# Reading a nanobody interface with Salmonella TolA

The target, from the cell envelope integrity protein TolA of Salmonella enterica: MMMAGLKIFRLMPFFLFLLAGSSSAAGDEANETDIINYTKVLKITIKNTGGSVFNAYKGKSCVLKMHIARDGSLLGFSTESGTPDLCNKLSDVMHNIKKLPAPPSDAIYDKFRDTHLSFTP

The starting nanobody: QWQLVESGGGLVQAGGSLRLSCTASGFTSRIDITGWYRQTAGNEREWVAFIFSDGQTYYADSVKGRFTISRDNAKNTVYLQMNSLKPEDTAVYYCAAYVDRGDRYLPYWGQGTPVTVSS

Predicted structure:
Amino acid sequence: MMMAGLKIFRLMPFFLFLLAGSSSAAGDEANETDIINYTKVLKITIKNTGGSVFNAYKGKSCVLKMHIARDGSLLGFSTESGTPDLCNKLSDVMHNIKKLPAPPSDAIYDKFRDTHLSFTP
Amino acid sequence: QWQLVESGGGLVQAGGSLRLSCTASGFTSRIDITGWYRQTAGNEREWVAFIFSDGQTYYADSVKGRFTISRDNAKNTVYLQMNSLKPEDTAVYYCAAYVDRGDRYLPYWGQGTPVTVSS
Repeated sequence: MMMAGLKIFRLMPFFLFLLAGSSSAAGDEANETDIINYTKVLKITIKNTGGSVFNAYKGKSCVLKMHIARDGSLLGFSTESGTPDLCNKLSDVMHNIKKLPAPPSDAIYDKFRDTHLSFTP
Repeated sequence: QWQLVESGGGLVQAGGSLRLSCTASGFTSRIDITGWYRQTAGNEREWVAFIFSDGQTYYADSVKGRFTISRDNAKNTVYLQMNSLKPEDTAVYYCAAYVDRGDRYLPYWGQGTPVTVSS
């Protein structure tokens, strides 16, 4: 008598949605943690490449568009918006980058192959 | 005050192995990323590997499959296991730690440990 309602409540909605393959364990899709980490890797690499060039631009930002190959090769870039002086310096630094750290998976590559990055030194 | 202390460098023949250590102490904020860089005279520092606080790792193509970065949280130590060493791996190796300060990552550098790979 009370078993039908309890079975539906216990079994159905919570476990099925958790088991529906929305988990980050799938190797075919980029999970949120991997996206966040690779974004940090890209920002750190650009900042280190520029070094002291960026010291005068604390608190400024520039949106950078990038095309990245599967092996991390920088295929192209442009600055799209932000503080003009910072964007000019960022463009100079990007011209010195041949290769960024490679995307760690095909899923991250698919996400980042044509990407926009908000760069704040 | 904070410190990053590298150790484990030295002279090794090509094909050999070394394990570098980077021990962190005195940091008031959590380290999010620990990494290894290397530098030859007259050149800028070259990125080698990162390890995140969640255990995720990244490697430069030149070392992928030969080097392994790992962490022992109990010792506050990050390791770089370097196998199949080549003369091209000769450099001063630096540990870097990155603390997340909101919208910025600021690196903290160790003093470096020299590695020489003879042919």

The site is a helical stretch of the target from T33 to N48, flanked by loop residues K58, K99, P101, A102, P104 and P121. Target V41 and I44 offer a hydrophobic patch amid polar and charged neighbours such as D34, N37 and K40.

All structures and binding effects here are predicted by computation rather than measured. Each round makes substitutions in the reference, the best design so far. Numbering is sequential along each chain, not by an antibody scheme, and residues belong to the binder unless marked as the target's.

## 1. What does D32Q/R104E do to the starting design?

The pair scores below it. In CDR1, D32 forms a salt bridge with target K40, which neutral glutamine cannot keep. In CDR3, R104 lies against target K58, despite their like charges, and hydrogen-bonds to the backbone of target P121. The variant has no reliable pose, and the two effects cannot be separated.

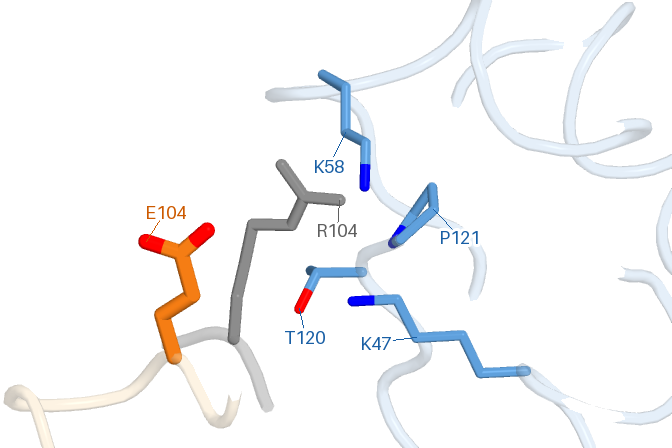
R104E, with the old side chain gray, the new one orange, and target K47, K58, T120 and P121 blue. Each close-up shows one of several predicted models, with close polar atoms joined by dashes; a bond that most other predictions lack is treated as absent in the text.

## 2. How does Y58P fare?

It is predicted to impair binding. Y58 in CDR2 rests on target Y38, V41 and P104 and hydrogen-bonds to the backbone of target Y38. The new contacts are uncertain, but proline lacks both the aromatic ring and the hydroxyl, and may distort the binder's backbone.

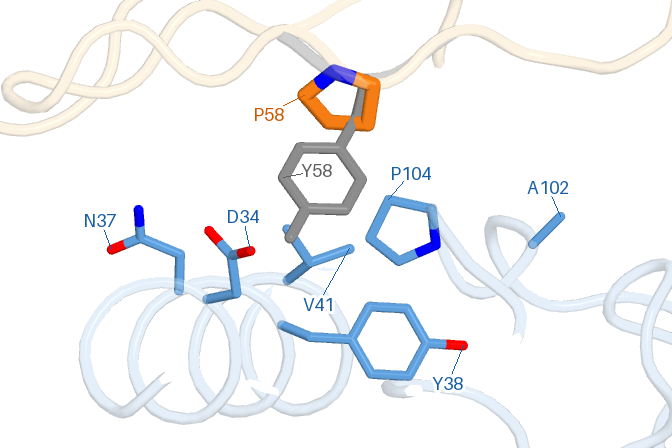
Y58P laid onto the earlier pose, beside target Y38, V41 and P104.

## 3. What follows from F50D?

The modelled interaction gets weaker. F50 in CDR2 covers target V41 and I44. Aspartate cannot be placed with confidence, but a short, charged side chain probably suits this hydrophobic patch poorly.

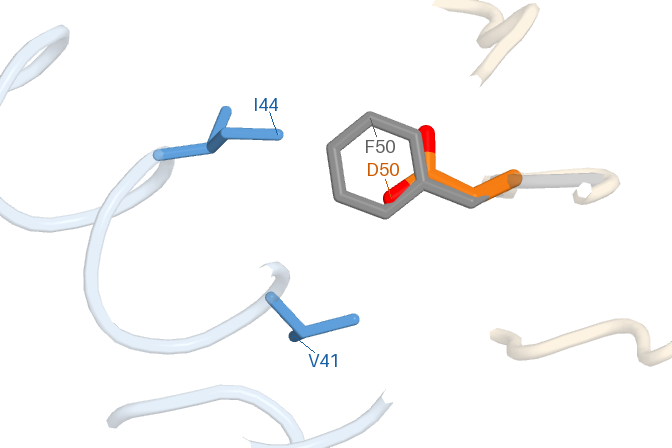
F50D laid onto the earlier pose, facing target V41 and I44.

## 4. How does F52H/D54Q compare?

It is inferior by the score. In CDR2, F52 lies across target N37, K40 and V41, while D54 hydrogen-bonds to target N37. Histidine is more polar than phenylalanine, and glutamine is longer than aspartate. Either could disturb the fit, and the variant's pose is unresolved.

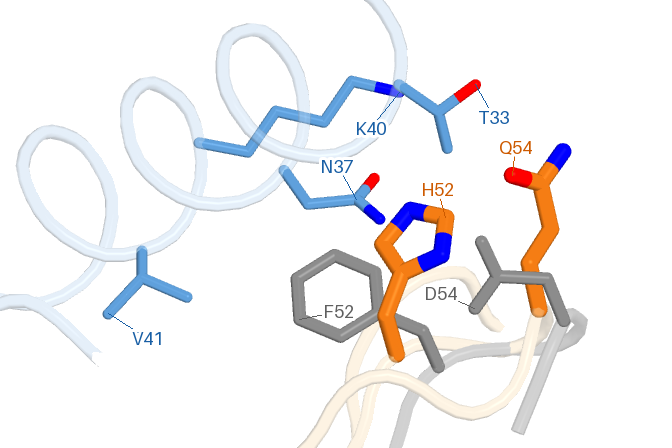
F52H/D54Q with target T33, N37, K40 and V41.

## 5. What is the effect of D103S?

It scores about level with the reference and is not kept. D103 in CDR3 only grazes target T120, and serine makes no lasting contact, so there seems little to gain or lose.

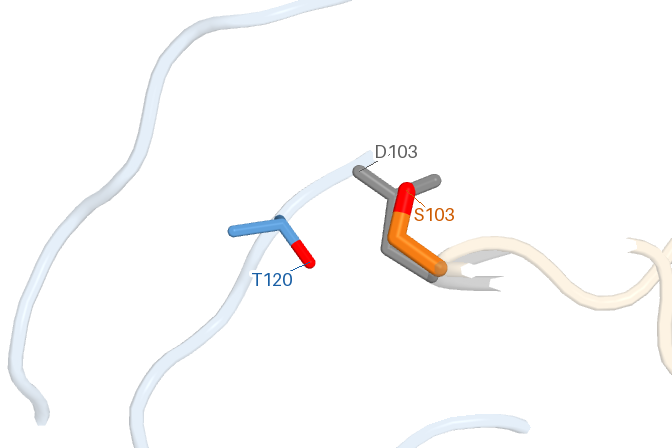
D103S near target T120.

## 6. Where does D32E/Y58I rank?

It scores below the reference. Glutamate keeps the charge that pairs with target K40 but lengthens its reach. Isoleucine replaces the flat ring against target Y38, V41 and P104 with a branched chain. Either change of shape may matter, though no dependable pose shows which.

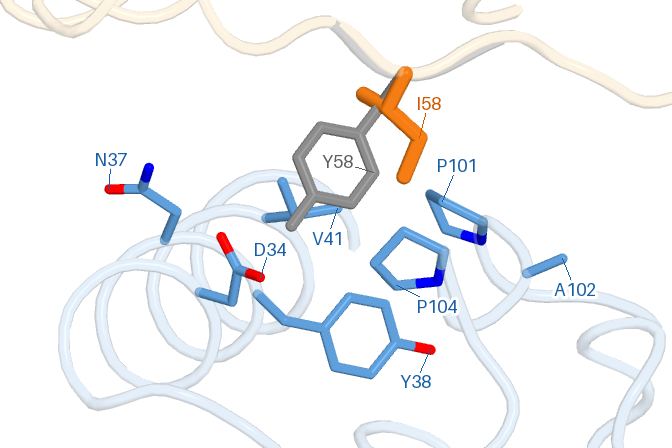
Y58I laid onto the earlier pose, near target Y38, V41 and P104.

## 7. What happens with Q56N?

The predicted effect is roughly neutral, and Q56 stays. This CDR2 glutamine hydrogen-bonds to target D34 and N37. Asparagine offers the same amide on a shorter chain, but whether it keeps those bonds is unclear.

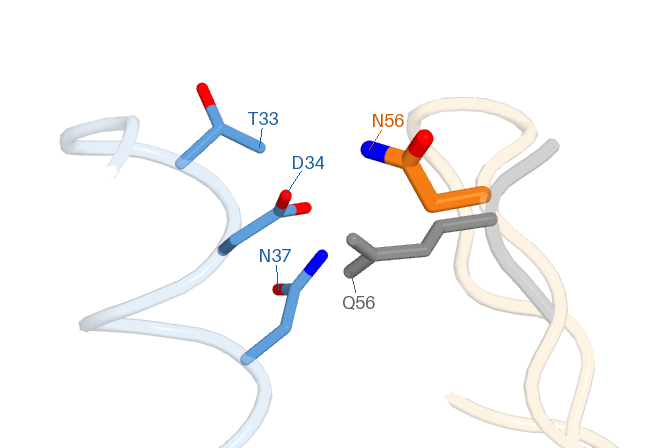
Q56N beside target T33, D34 and N37.

## 8. How does D32S/P107T perform?

The predicted effect is negative. Serine cannot reproduce the salt bridge from D32 to target K40. P107 in CDR3 only brushes target N48, although its rigidity may shape the loop. The variant's placement is uncertain, and either substitution could be responsible.

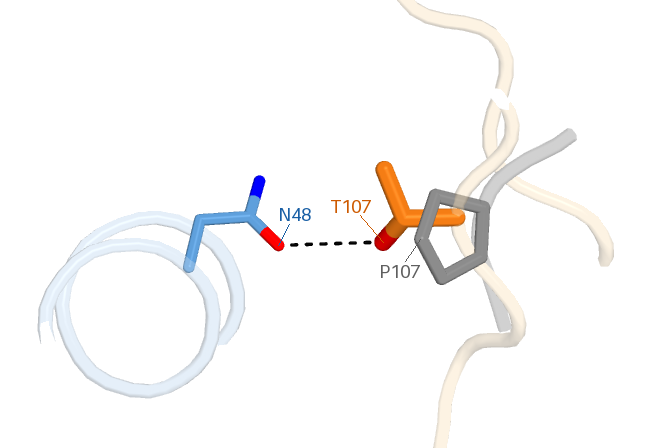
P107T near target N48.

## 9. What does D54N do?

It scores far above the starting design and becomes the reference. Asparagine keeps the hydrogen bond to target N37 and adds packing against target T33. Removing a negative charge near target D34 may also relieve repulsion, with almost no change in size.

Elsewhere, framework D61 gains packing against target K99. F50 loses its contact with target V41, and Q56 loses its hydrogen bond to target D34 and its packing against target N37. A large predicted gain can therefore come with some lost contacts.

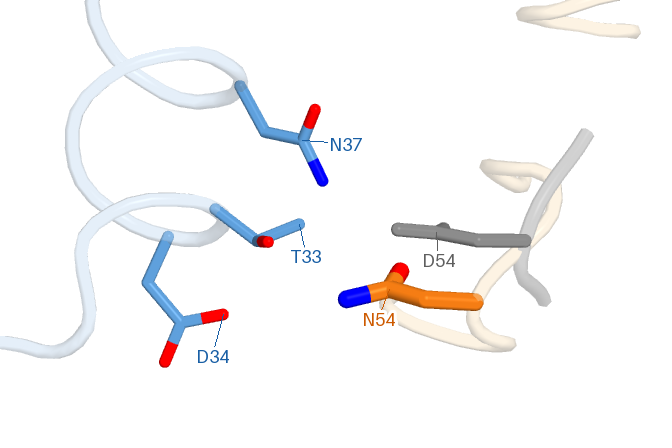
D54N with target T33, D34 and N37.

## 10. How does D32S/N54E compare?

It is far inferior by the score. Serine removes the charge facing target K40, while glutamate puts a longer, acidic chain where N54 meets target T33 and N37. This fits a preference for a compact neutral amide at 54, but the pose is unreliable and D32S may share the cost.

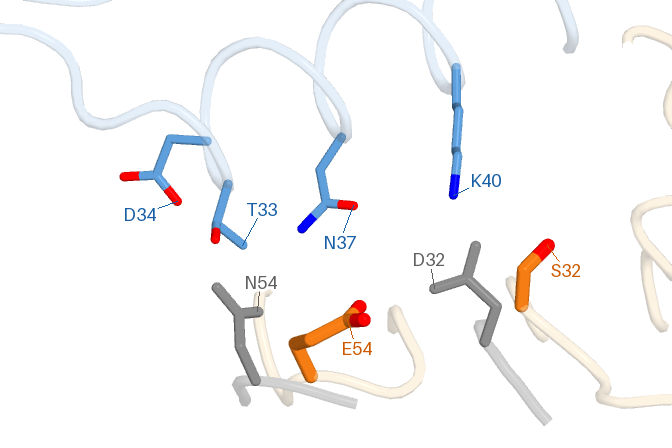
D32S/N54E with target T33, D34, N37 and K40.

## 11. What does Q56N do alongside N54?

The modelled interaction gets much weaker. In this reference, Q56 only skims target D34, N37 and P104, and the variant has no trustworthy pose, so contacts do not explain the drop. The contrast with round 7 shows that a substitution's predicted effect can depend on its neighbours.

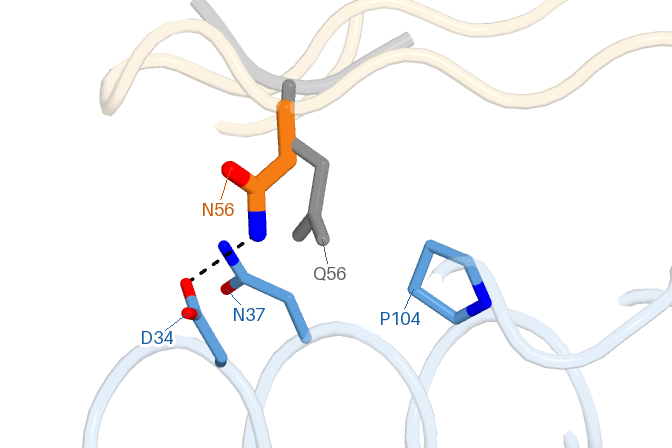
Q56N near target D34, N37 and P104.

## 12. What comes of F52Y?

It is predicted to impair binding greatly. F52 sits against target N37, K40 and V41, and tyrosine adds only a hydroxyl. That group may lack room or a hydrogen-bond partner, though the new contacts are undetermined.

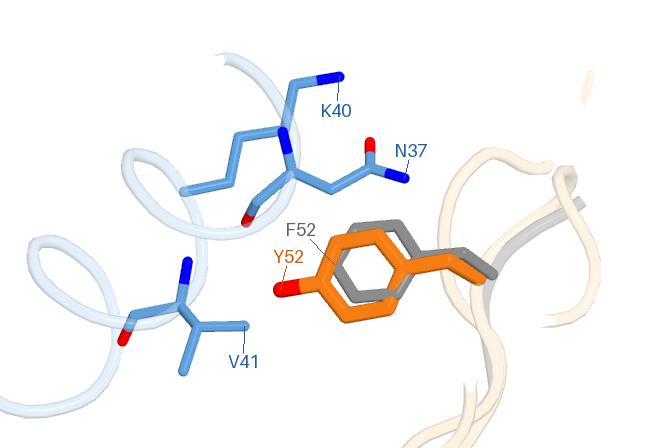
F52Y laid onto the earlier pose, against target N37, K40 and V41.

## 13. Where does S53Y/Y58F rank?

The pair is superior by the score, and both substitutions carry forward. Neither serine nor tyrosine at CDR2 position 53 holds a steady target contact. F58 keeps the packing against target Y38, V41 and P104, while D61 loses its packing against target K99.

Y58 no longer shows its hydrogen bond in the outgoing reference, so its hydroxyl may be dispensable. Still, the contacts do not explain the gain, and neither substitution can be credited alone.

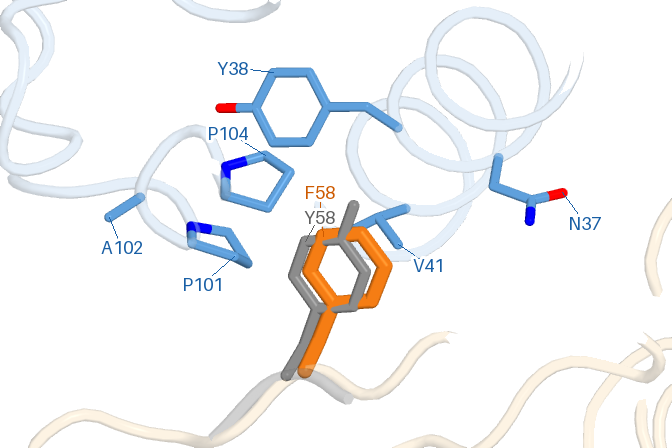
Y58F with target residues including Y38, V41 and P104.

## 14. How does Q56E fare?

The predicted effect is strongly negative. Here Q56 leans on target D34 and hydrogen-bonds to target N37. Glutamate has a similar shape but loses the amide's donor group and brings a negative charge. Repulsion from target D34 is plausible, although no firm pose confirms it.

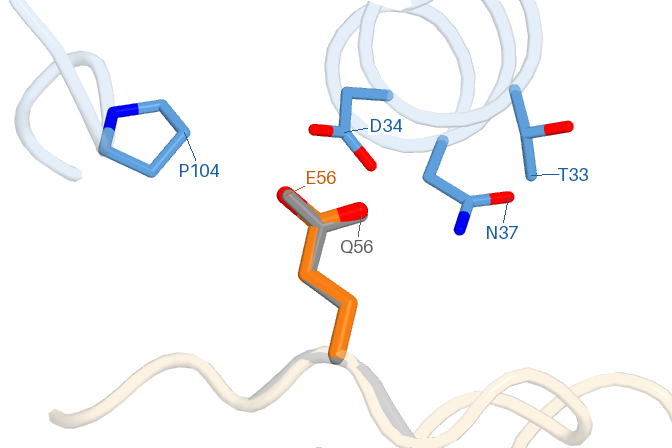
Q56E laid onto the earlier pose, near target T33, D34, N37 and P104.

## 15. What is the effect of Y98E?

It scores far below the reference. Y98 in CDR3 presses against target I44. The variant's contacts are uncertain, but replacing the ring with a carboxylate probably sacrifices hydrophobic cover and puts charge where it is costly to bury.

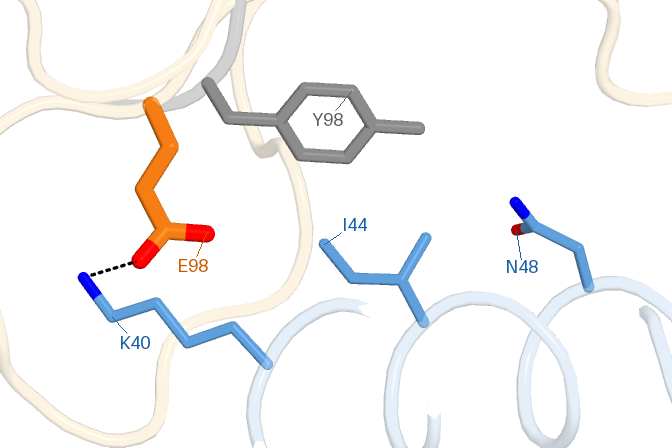
Y98E beside target K40, I44 and N48.

## 16. What happens with I33L?

It is predicted to improve binding and joins the reference. Both isoleucine and leucine at this CDR1 position make only glancing contact with target I44, so direct contacts offer no explanation. The different branching may help neighbouring binder side chains settle.

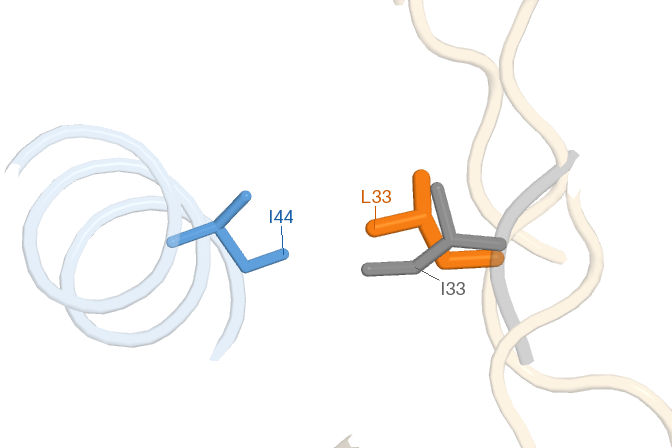
I33L near target I44.

## 17. How does F52Y/Y98F perform?

The modelled interaction gets far weaker. The ring against target N37, K40 and V41 gains a hydroxyl, the ring against target I44 loses one, and no clear pose emerges. F52Y alone is costly in round 12 and could account for this result, leaving the effect of Y98F unknown.

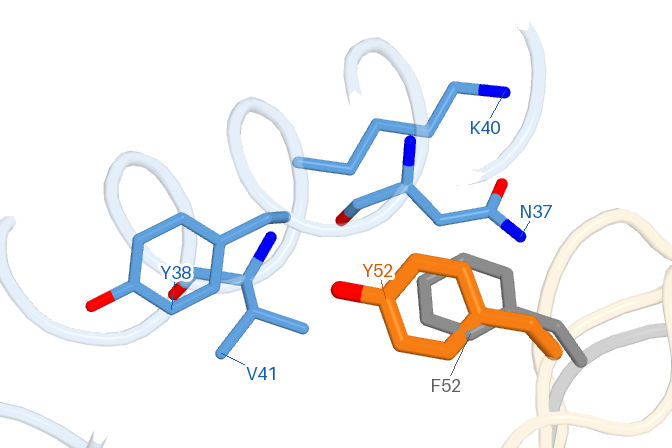
F52Y laid onto the earlier pose, with target N37, Y38, K40 and V41.

## 18. What does Q56N do in the current reference?

It scores far below the reference. Q56 hydrogen-bonds to target N37, whereas N56 bonds to target D34. The pose shifts, and R104 loses its contact with target K58. The shorter side chain may favor a different seating of the nanobody, with effects well beyond CDR2.

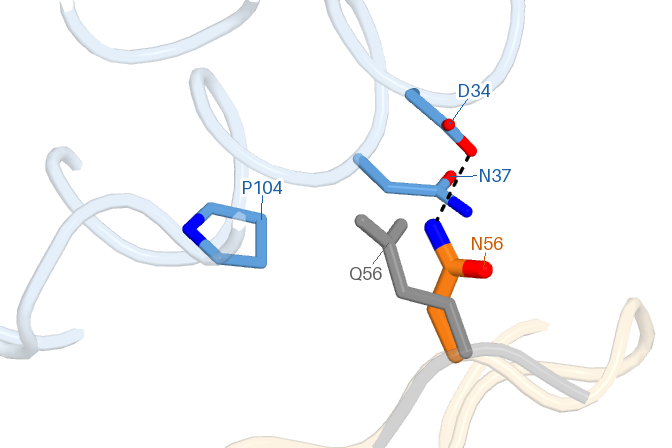
Q56N with target D34, N37 and P104.

## The final design

The best design is the reference from round 16, which carries I33L/S53Y/D54N/Y58F. It scores far above the start, and its interface is predicted with confidence.

Its sequence: QWQLVESGGGLVQAGGSLRLSCTASGFTSRIDLTGWYRQTAGNEREWVAFIFYNGQTFYADSVKGRFTISRDNAKNTVYLQMNSLKPEDTAVYYCAAYVDRGDRYLPYWGQGTPVTVSS

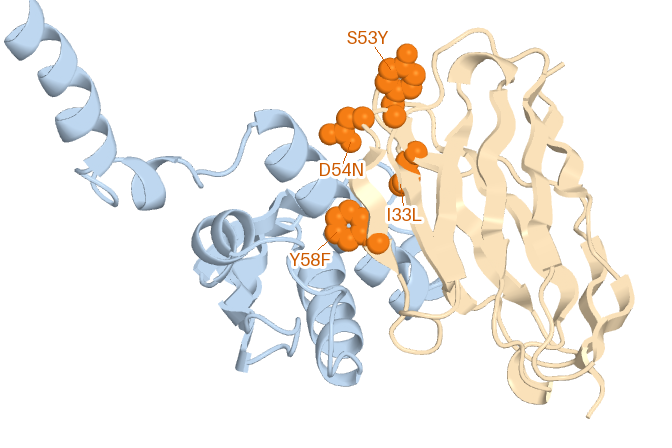
The final complex, with the target pale blue, the binder pale orange and side chains that differ from the start as orange spheres.

## What this target wants from a binder

The predictions favor aromatic cover over the helix: F50, F52 and F58 around target V41, and F50, Y98 and Y105 around target I44. Around this core, D32 and D100 form salt bridges with target K40. The framework contributes too, with Y37 bonding to target N48, W47 resting on target P101 and D61 pairing with target K99.

Near target D34 and N37, the predictions favor neutral amides of particular lengths: asparagine at 54 and, alongside it, glutamine at 56. D54N gives the largest predicted gain, although N54 is not among the final model's steady contacts. Leucine at 33 and the Y53/F58 pair are also favored, for less clear reasons.

The predictions argue against acidic side chains at 50, 54, 56 and 98, tyrosine at 52 and proline at 58. Keeping D32 looks prudent, since every variant replacing it scores lower, though each also carries another substitution.